How does a binder grip a surface that is part oily and part polar? The site here, on bacterial leucyl/phenylalanyl-tRNA--protein transferase, mixes hydrophobic and polar side chains on helices with a loop whose backbone offers hydrogen bonds. Covering the oily parts can pay, but burying a polar group without a partner has a cost. All the structures and binding effects below are computed, not measured.

The target sequence: MARKRSETLDPLLVLNAYAQGIFPMADEDGQIRWYAPDPRAILEHANLRVSRSLRSTIRKRRYEIRMDTSFEQVMRACGARSETWINEEFIQTYTLLHQSGHAHSVEAWQGKHMVGGLYGVTIGGAFMGESMFSTASDASKVCLVALVEHLQARGYTLHDTQFTTPHLLTLGVSEIPRSLYEQRLRHAIMLPCQWSD

The starting binder, a nanobody: QVQLQESGGGLVQAGGSLRLSCAASGSISSFIIMTWYRQAPGKQREWVATMLFLNTTYYASSVEGRFTLSRDNAKNTVYLQMNSLKPEDTAVYYCNLQVYGRNYWGQGTQVTVSS

Co-folded model of the target and the binder:
């Protein structure tokens, strides 16, 4: 029996959902599910933890950081590594969000090889981190540090990570009640932040 | 390049109404966020109301129930209907349009509410 095909992820519906604290993921059956966790995971930028080894990697400039040069490739890399909810429908829709200015990638490069990256959705002063990948030591963490510096420089006030994991907790991610997340989101989305000049 | 033109400001007695318009040049995608801000002399610019995707709207608590956003896509125009106006609503009102990752601002329209 064919699944309901209404799971064309309408980009406007997706953005409207993010603005209300709701986000989509495909389950193991490929069906789109909409989530609004309570509690909700965020990264307070003052709480970002940068280990001594990560700081050394950044100082040595082991990786070249680029933004928005390979958005679709970042999503495909994230999906290939273990993010089964990232399928072709998600990639197509989020590429449209990227073209509209509402999704961005941060990428770590060694020469011509992209060895890490992350992507997320933006609305006003909110950044909703979606997924990361790394094929070289600390590459995704270098991307995260670069992202945080960029968001701070551009005046973003909310950095959503949706759920937490033991790994994210070591980076300074914490949880807040959903009602508090929704209040902060409302304030953040009305800010006239701009990702780039 | 997008340009915005606000209109509809003026002088009105307390309790009265005004409708502000924010008209955008050219054809605008549906991926827009439109926000009204206001700034009284000597004060910081404050948020008034936002129209998001699919015409979802949010209002500052100080104006909720009195101000209403609406949109005419054929004219690329968003309206702010302001009812039950108070002297505290006196300010220059600015529209902001976020589209394609950029912010566009109008020049502002003065609203003066006399007691």
């Amino acid at each position: 029996m064919a699944r309901k095909r209404s799971e064309t992820l309408d980009p406007l519906l997706v953005l409207n959902a993010y603005a209300q604290g709701i986000f989509p993921m495909a389950d193991e059956d490929g069906q789109i599910r909409w989530y609004a966790p309570d509690p909700r995971a965020i990264l307070e930028h003052a709480n970002l933890r940068v280990s001594r080894s990560l700081r050394s990697t950044i100082r040595k400039r082991r990786y070249e950081i680029r933004m928005d040069t390979s958005f679709e490739q970042v999503m495909r890399a994230c999906g290939a590594r273990s993010e089964t909810w990232i399928n072709e429908e998600f990639i197509q829709t989020y590429t449209l969000l990227h073209q509209s200015g509402h999704a961005h990638s941060v990428e770590a490069w060694q020469g011509k090889h992209m060895v890490g990256g992350l992507y997320g959705v933006t609305i006003g002063g909110a950044f909703m981190g979606e997924s990361m990948f790394s094929t070289a030591s600390d590459a995704s963490k270098v991307c995260l540090v670069a992202l945080v510096e960029h968001l701070q420089a551009r005046g973003y006030t909310l950095h959503d990570t949706q759920f937490t994991t033991p790994h994210l907790l070591t980076l300074g991610v914490s949880e807040i009640p959903r009602s508090l997340y929704e209040q902060r989101l409302r304030h953040a989305i009305m800010l006239p932040c701009q990702w780039s000049d | 390049q997008v340009q915005l033109q606000e209109s509809g400001g003026g002088l009105v007695q307390a309790g009265g109404s005004l409708r502000l318009s924010c008209a955008a040049s050219g054809s605008i995608s549906s991926f827009i966020i439109m926000t009204w801000y206001r700034q009284a002399p000597g004060k910081q610019r404050e948020w008034v109301a936002t129209m998001l995707f699919l015409n979802t709207t949010y209002y500052a608590s100080s104006v909720e129930g009195r101000f209403t956003l609406s949109r005419d896509n054929a004219k690329n125009t968003v309206y702010l209907q302001m009812n039950s106006l108070k002297p505290e609503d006196t300010a220059v009102y600015y529209c902001n349009l976020q589209v394609y990752g950029r912010n566009y601002w109008g020049q502002g329209t003065q609203v003066t509410v006399s007691s």

Residues are numbered sequentially along each chain, not by an antibody scheme. Every edit is to the binder, and each mutant is compared with the parent sequence, the best design up to that point.

The binder's Leu52, in CDR2, only grazes the target's Ala19 and Ile189. Is L52F likely to be harmful to binding?

Result: Yes, likely harmful. The new ring lies against the target's Ile123, Ile189 and Met190. Added contact does not explain a loss, though the ring may be too bulky here.

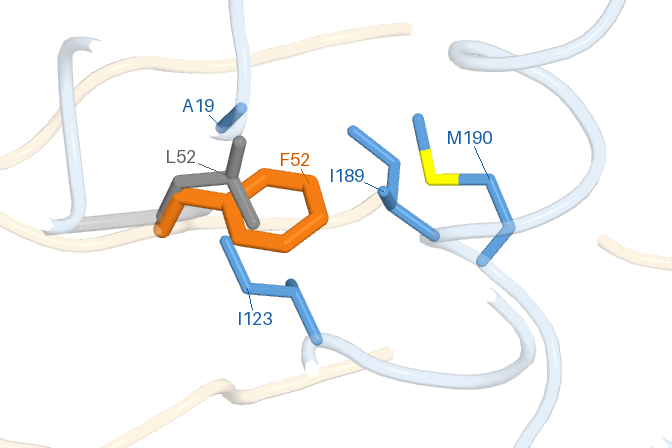
L52F beside the target's Ala19, Ile123, Ile189 and Met190, with the old side chain gray, the new one orange and target residues blue. These views use one predicted model apiece and draw its polar contacts as dashes; only those that persist from model to model count as bonds in the text.

In F31Y/Y58W/Y100P, CDR1's Phe31 starts against the target's Pro11, Leu12, Leu15 and Ser100, CDR2's Tyr58 against its Arg186, and CDR3's Tyr100 in a backbone hydrogen bond with its Ser100. Could you tell me whether this mutant improves predicted affinity?

Result: No, predicted affinity drops sharply. Tyr31 additionally reaches the target's His102, and Trp58 its Ile189. Pro100, which has no backbone NH, loses the bond to Ser100, and the binder's Tyr37 and Asn103 lose bonds to the target's backbone. Proline is a plausible culprit, but no edit is isolated.

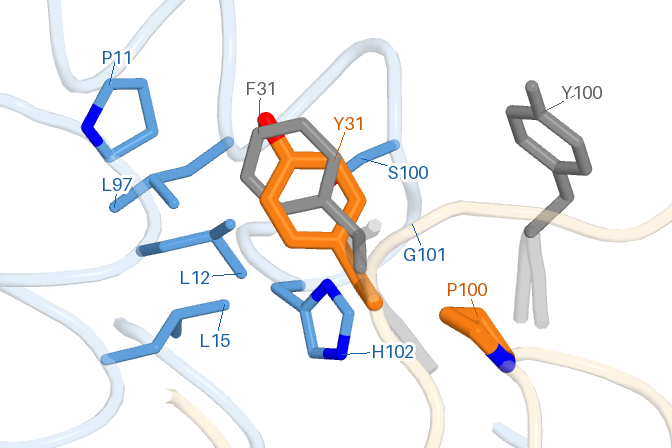
F31Y/Y100P with the target's Pro11, Leu12, Leu15, Ser100, Gly101 and His102.

Y58K replaces the ring resting on the target's Arg186. How does this mutant fare against the parent sequence?

Result: It is predicted to fare far worse, and no reliable bound arrangement emerges. Lysine probably forfeits the ring's packing while bringing a positive charge near arginine.

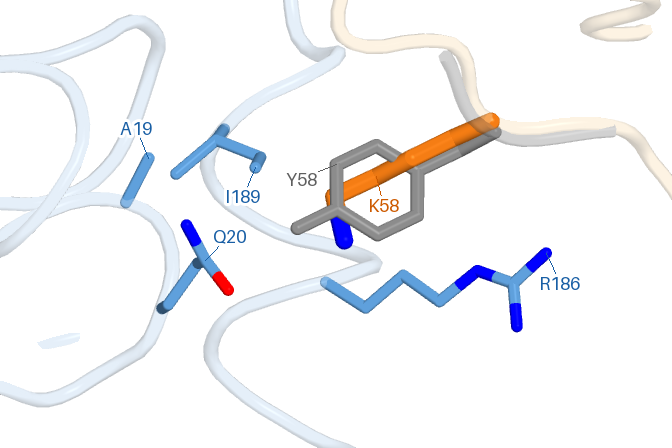
Y58K laid onto the earlier design's pose, near the target's Arg186 and Ile189.

The binder's Ser30, in CDR1, just brushes the target's Leu12. Is S30N expected to increase affinity?

Result: No; essentially no change is expected, and the edit is not kept. Asn30 meets Leu12 more fully, but a polar amide probably gains little from a leucine.

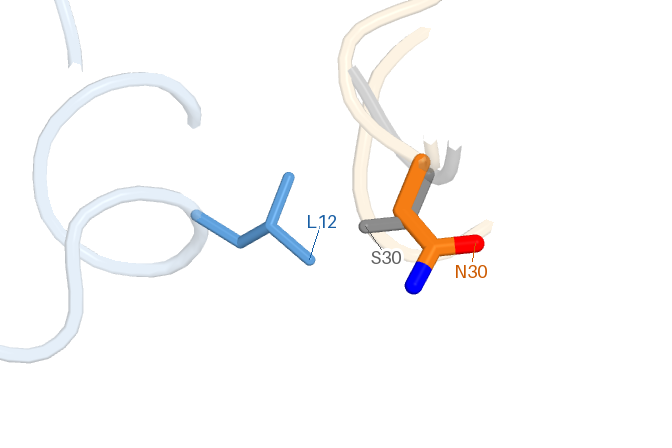
S30N beside the target's Leu12.

F31L changes the ring that spans the target's Pro11, Leu12, Leu15 and Ser100. Is this mutant a stronger or weaker binder than the parent sequence?

Result: Weaker, by prediction. Leu31 keeps both target leucines but loses Pro11 and Ser100, suggesting that reach matters here as well as hydrophobicity.

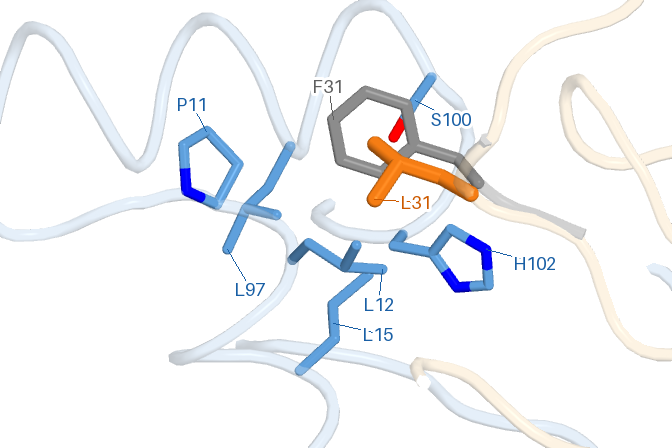
F31L with the target's Pro11, Leu12, Leu15 and Ser100.

F31T/L54I/Y100F alters that same ring, CDR2's Leu54 on the target's Leu12, Leu13 and Asn16, and Tyr100 with its backbone bond to the target's Ser100. Is it likely to be harmful?

Result: Yes, likely very harmful. Thr31 gains a backbone bond to the target's His102 but loses Pro11 and Ser100. Ile54 holds only Leu12, and Phe100 makes only glancing contact. Thinner coverage of the helix may be responsible, though the blame cannot be divided.

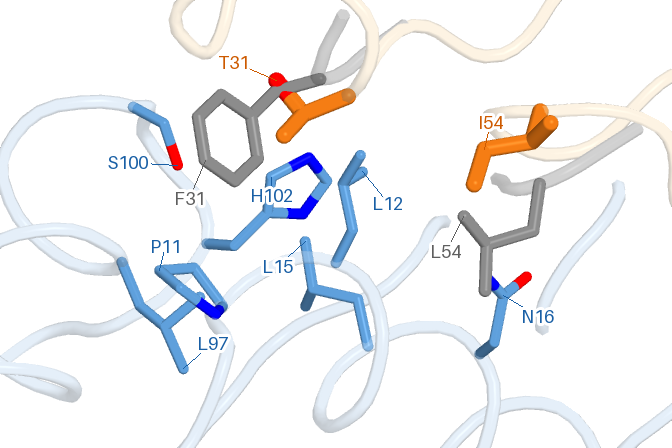
F31T/L54I with the target's Pro11, Leu12, Leu15, Asn16 and His102.

The binder's Thr56, in CDR2, hydrogen-bonds to the target's Asn16. Would you tell me whether T56L improves predicted affinity?

Result: Yes, predicted affinity improves, and T56L joins the parent sequence. Leu56 gives up that bond and leans on the target's Gln20. The binder's Phe53 now bonds to Asn16 through its backbone, as Phe31 does to the target's His102, so the loops seem to settle more snugly.

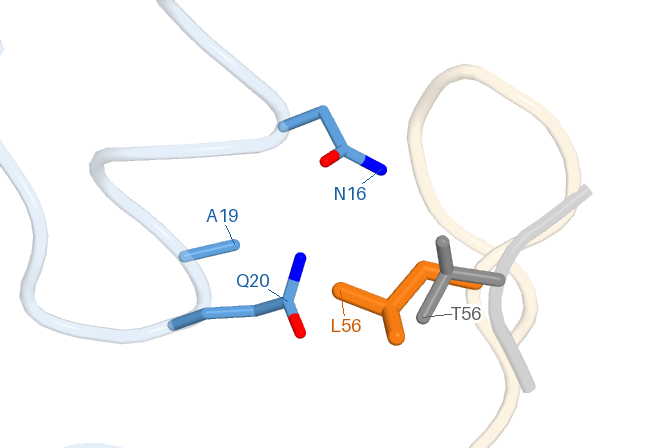
T56L with the target's Asn16, Ala19 and Gln20.

In the new parent sequence, Tyr58 touches both Arg186 and Ile189 of the target. How does Y58K fare in this setting?

Result: It is again predicted to fare far worse, with no trustworthy placement on the target. Leu56 does not rescue it, which supports the case for an uncharged ring here.

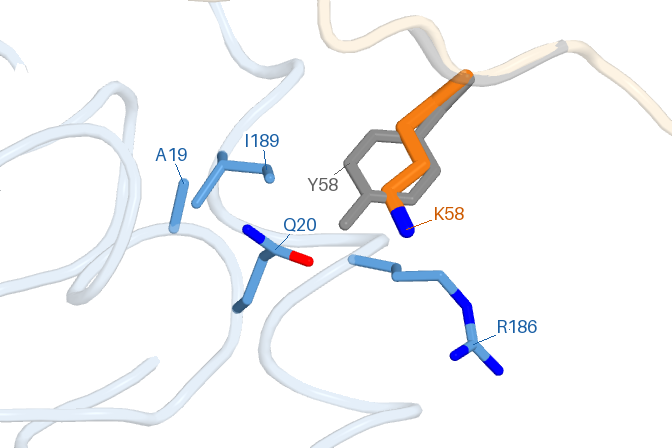
Y58K laid onto the earlier design's pose, with the target's Gln20, Arg186 and Ile189.

I33L/L54F/Y100L changes CDR1's Ile33, which skims the target's His102, Ile123 and Gly124; Leu54, on its Leu12, Leu13 and Asn16; and Tyr100, touching and backbone-bonded to its Ser100. Is this expected to increase affinity?

Result: No; a large decrease is expected. Leu33 remains peripheral, Leu100 touches Ser100 without the bond, and Phe54 keeps only Leu12. The backbone bonds that came with T56L vanish. Position 54 may need leucine's shape, but it never changes alone.

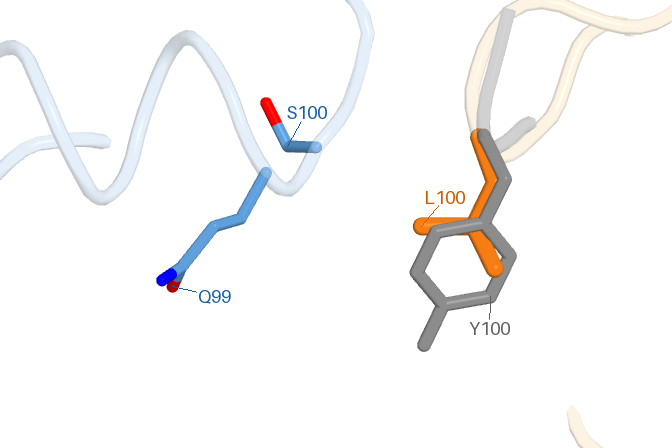
Y100L beside the target's Gln99 and Ser100.

L56I swaps the leucine resting on the target's Gln20 for its isomer. Is the mutant a stronger or weaker binder?

Result: Much weaker, as modelled. Ile56 sits on the target's Asn16 instead. The binder's Phe53 loses its bond to Asn16, and Leu54 loses the target's Leu13 and Asn16. Isoleucine, like threonine, branches next to the backbone, which may crowd this spot.

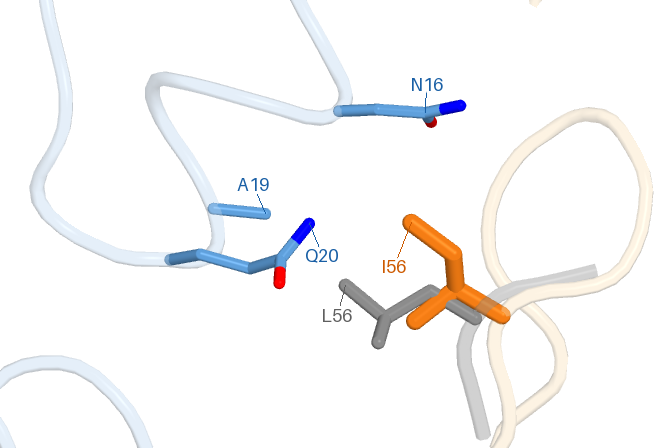
L56I with the target's Asn16, Ala19 and Gln20.

Consider S30G/F31D/Q98A. Ser30 now touches the target's Leu12, Phe31 covers the patch around that leucine, and CDR3's Gln98 bonds to the backbone of the target's Leu191. Is the combination likely to be harmful?

Result: Yes, likely very harmful, and the complex cannot be modelled with confidence. A charge on the oily patch and the loss of Gln98's amide are both possible causes.

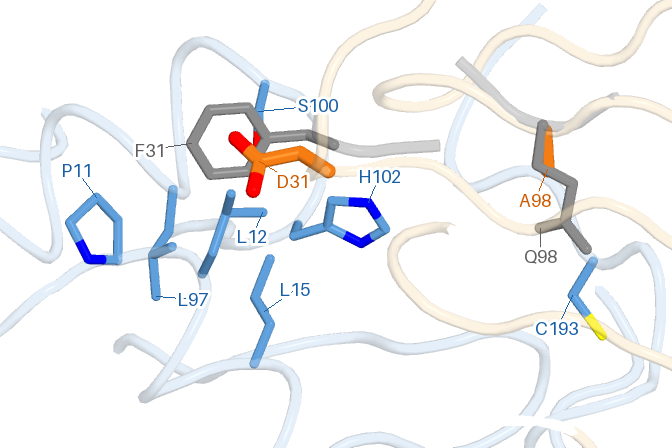
F31D/Q98A laid onto the earlier design's pose, with the target's Pro11, Leu12, Leu15 and Cys193.

S30D/I33V/R102F changes Ser30 on the target's Leu12, Ile33 at the edge of its His102, Ile123 and Gly124, and CDR3's Arg102, now only brushing its Gln194 and Asp197. Can you say whether predicted affinity improves?

Result: No, predicted affinity drops steeply, and the binding position is uncertain. That leaves no contacts to explain the loss or to single out an edit.

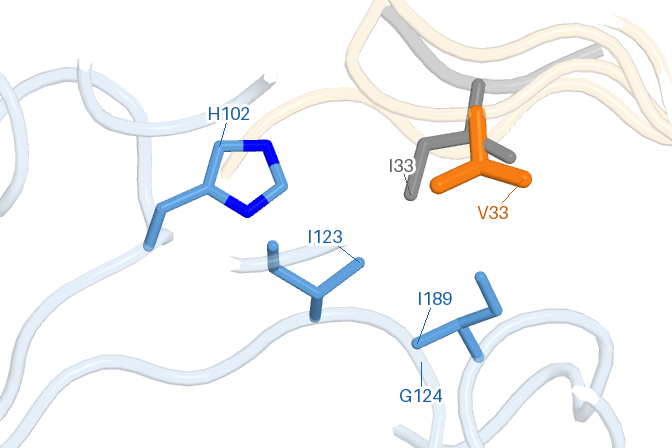
I33V laid onto the earlier design's pose, with the target's His102, Ile123, Gly124 and Ile189.

In I32D/Y100F/R102K, CDR1's Ile32 has no lasting target contact, Tyr100 touches and bonds to the target's Ser100, and Arg102 lightly meets its Gln194 and Asp197. How does this mutant fare?

Result: It is predicted to fare better, and all three edits enter the parent sequence. Asp32 stays off the target, and Phe100 touches Ser100 without the bond. Lys102 lies along the target's Gln194 and hydrogen-bonds to Ser196 and the backbone of Ser196 and Asp197. The binder's Ile33 also gains the target's His102, and Tyr37 its Pro192. Lysine's amine seems well suited to this polar tail, but the credit belongs to the set.

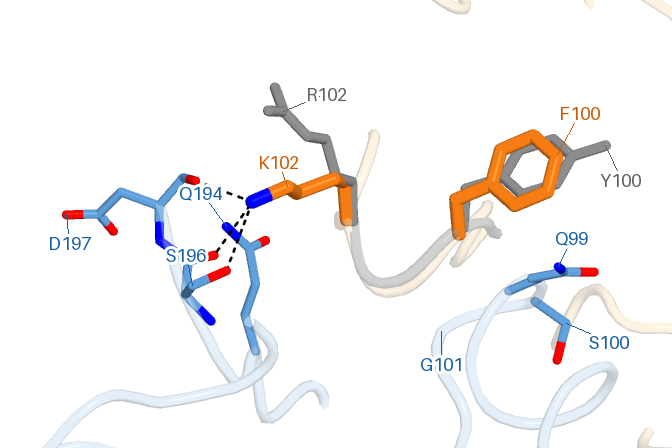
Y100F/R102K with the target's Ser100, Gln194, Ser196 and Asp197.

N55D/Q98R/F100Y edits CDR2's Asn55, which lacks a steady partner; Gln98, now bonded to the backbone of the target's Cys193; and Phe100, on its Ser100. Is an increase in affinity expected?

Result: No; little change is expected, so the parent sequence stands. Asp55 remains free and Tyr100 keeps Ser100. Arg98 bonds to the backbone of the target's Ile189 and Leu191 and touches Pro192, perhaps trading one anchor for a comparable one.

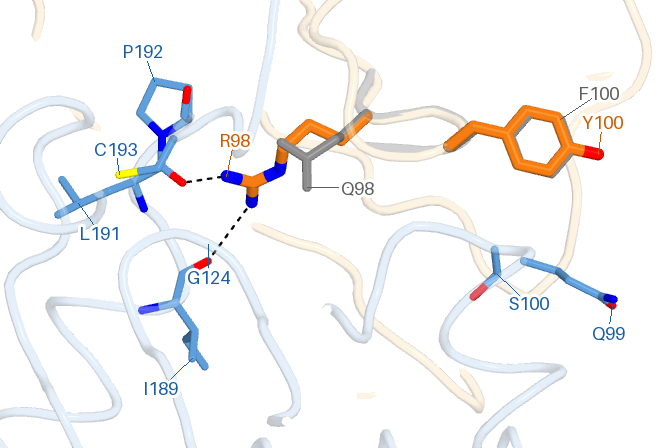
Q98R/F100Y with the target's Ser100, Ile189, Leu191, Pro192 and Cys193.

The binder's Asn96, at the base of CDR3, grazes the target's Pro192. Does N96W give a stronger or weaker binder?

Result: Neither; it is predicted to be about on par and is not kept. Trp96 settles on Pro192, but the binder's Asn103 loses its packing there and a hydrogen bond to the target's Gln194. Gains and losses may cancel.

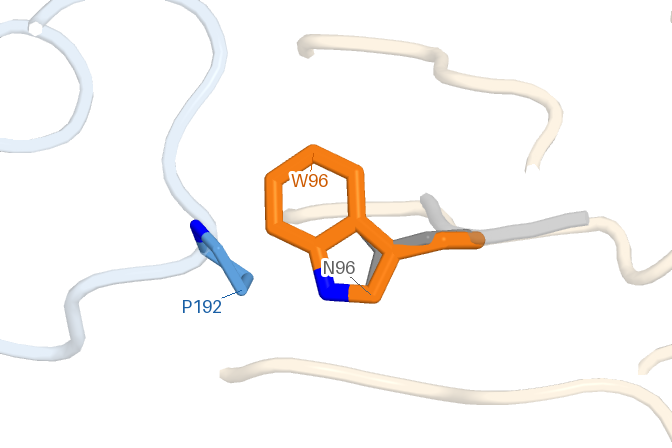
N96W beside the target's Pro192.

The binder's Gly101, in CDR3, sits lightly against the target's Ser100, Gly101, Gln194 and Trp195. Is G101Y likely to be harmful?

Result: Yes, likely very harmful. Tyr101 reaches the target's His104, Trp195 and Ser196, hydrogen-bonding to the last. However, the binder's Tyr37 loses the target's Pro192, and Asn103 a bond to its Gln194, as though the ring displaces its neighbors.

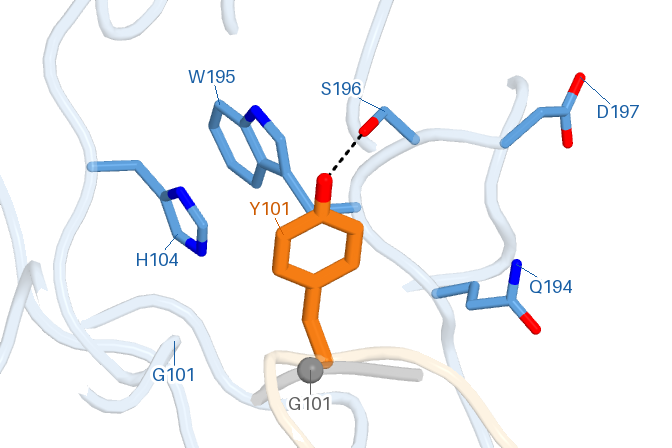
G101Y with the target's His104, Gln194, Trp195 and Ser196.

G101N puts a smaller, polar side chain in place of the same lightly touching glycine. Please tell me, does predicted affinity improve?

Result: No, predicted affinity drops. Asn101 contacts the target's Gln194 and Trp195 and bonds to Trp195's backbone. The same Tyr37 and Asn103 interactions disappear, and the binder's Lys102 slips off Gln194. Even a modest side chain seems to disturb the loop.

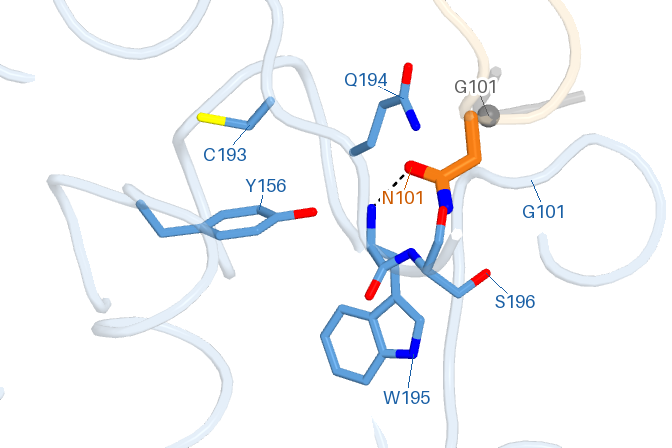
G101N with the target's Gln194, Trp195 and Ser196.

G101D brings a negative charge to that position, near the target's Gln194 and Trp195. How does it fare?

Result: It is predicted to fare far worse. Asp101 bonds to the target's Ser196, but the binder's Lys102 loses its packing with the target's Gln194, and Phe53 with its Asn16. Since ring, amide and acid all lose, glycine's small size or backbone freedom probably matters.

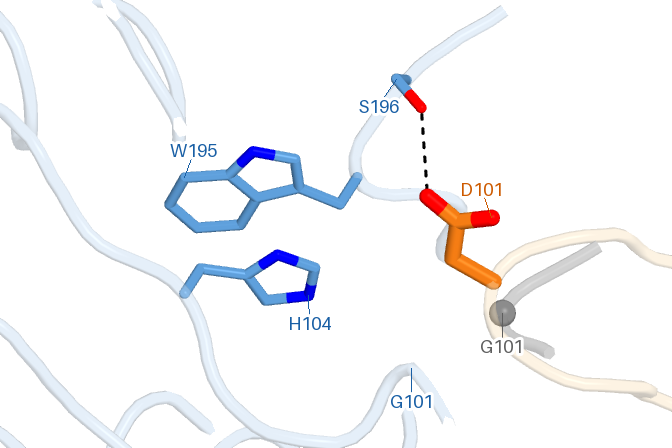
G101D with the target's His104, Trp195 and Ser196.

The best design overall carries I32D/T56L/Y100F/R102K. It is predicted to bind far better than the starting nanobody, through a confidently modelled interface.

Its sequence: QVQLQESGGGLVQAGGSLRLSCAASGSISSFDIMTWYRQAPGKQREWVATMLFLNLTYYASSVEGRFTLSRDNAKNTVYLQMNSLKPEDTAVYYCNLQVFGKNYWGQGTQVTVSS

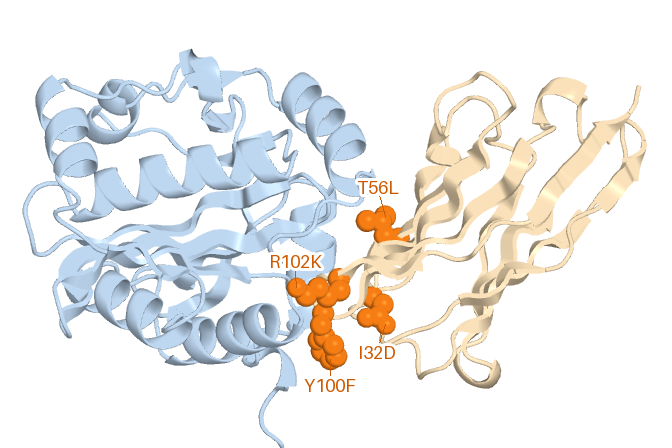
The whole final complex, target pale blue and binder pale orange, with side chains that differ from the start as orange spheres.

What, then, does this target want? Along the helix running from its Pro11 to Gln20, the predictions favor a broad hydrophobic surface: binder Phe31, Phe53 and Leu54, with leucine rather than threonine or isoleucine at 56. They favor a ring at binder position 58 against the target's Arg186 and Ile189, while the framework's Tyr37, Trp47 and Trp105, never edited, cover its Met190 and Pro192.

Along the target's tail, they favor hydrogen-bonding side chains at binder positions 98, 102 and 103, with Lys102 supported only as part of a combination. Either phenylalanine or tyrosine appears acceptable at 100. The predictions disfavor a bulky ring at 52, a smaller residue at 31, lysine at 58 and every replacement tried for the binder's Gly101, where new contacts come at the expense of those its neighbors already make.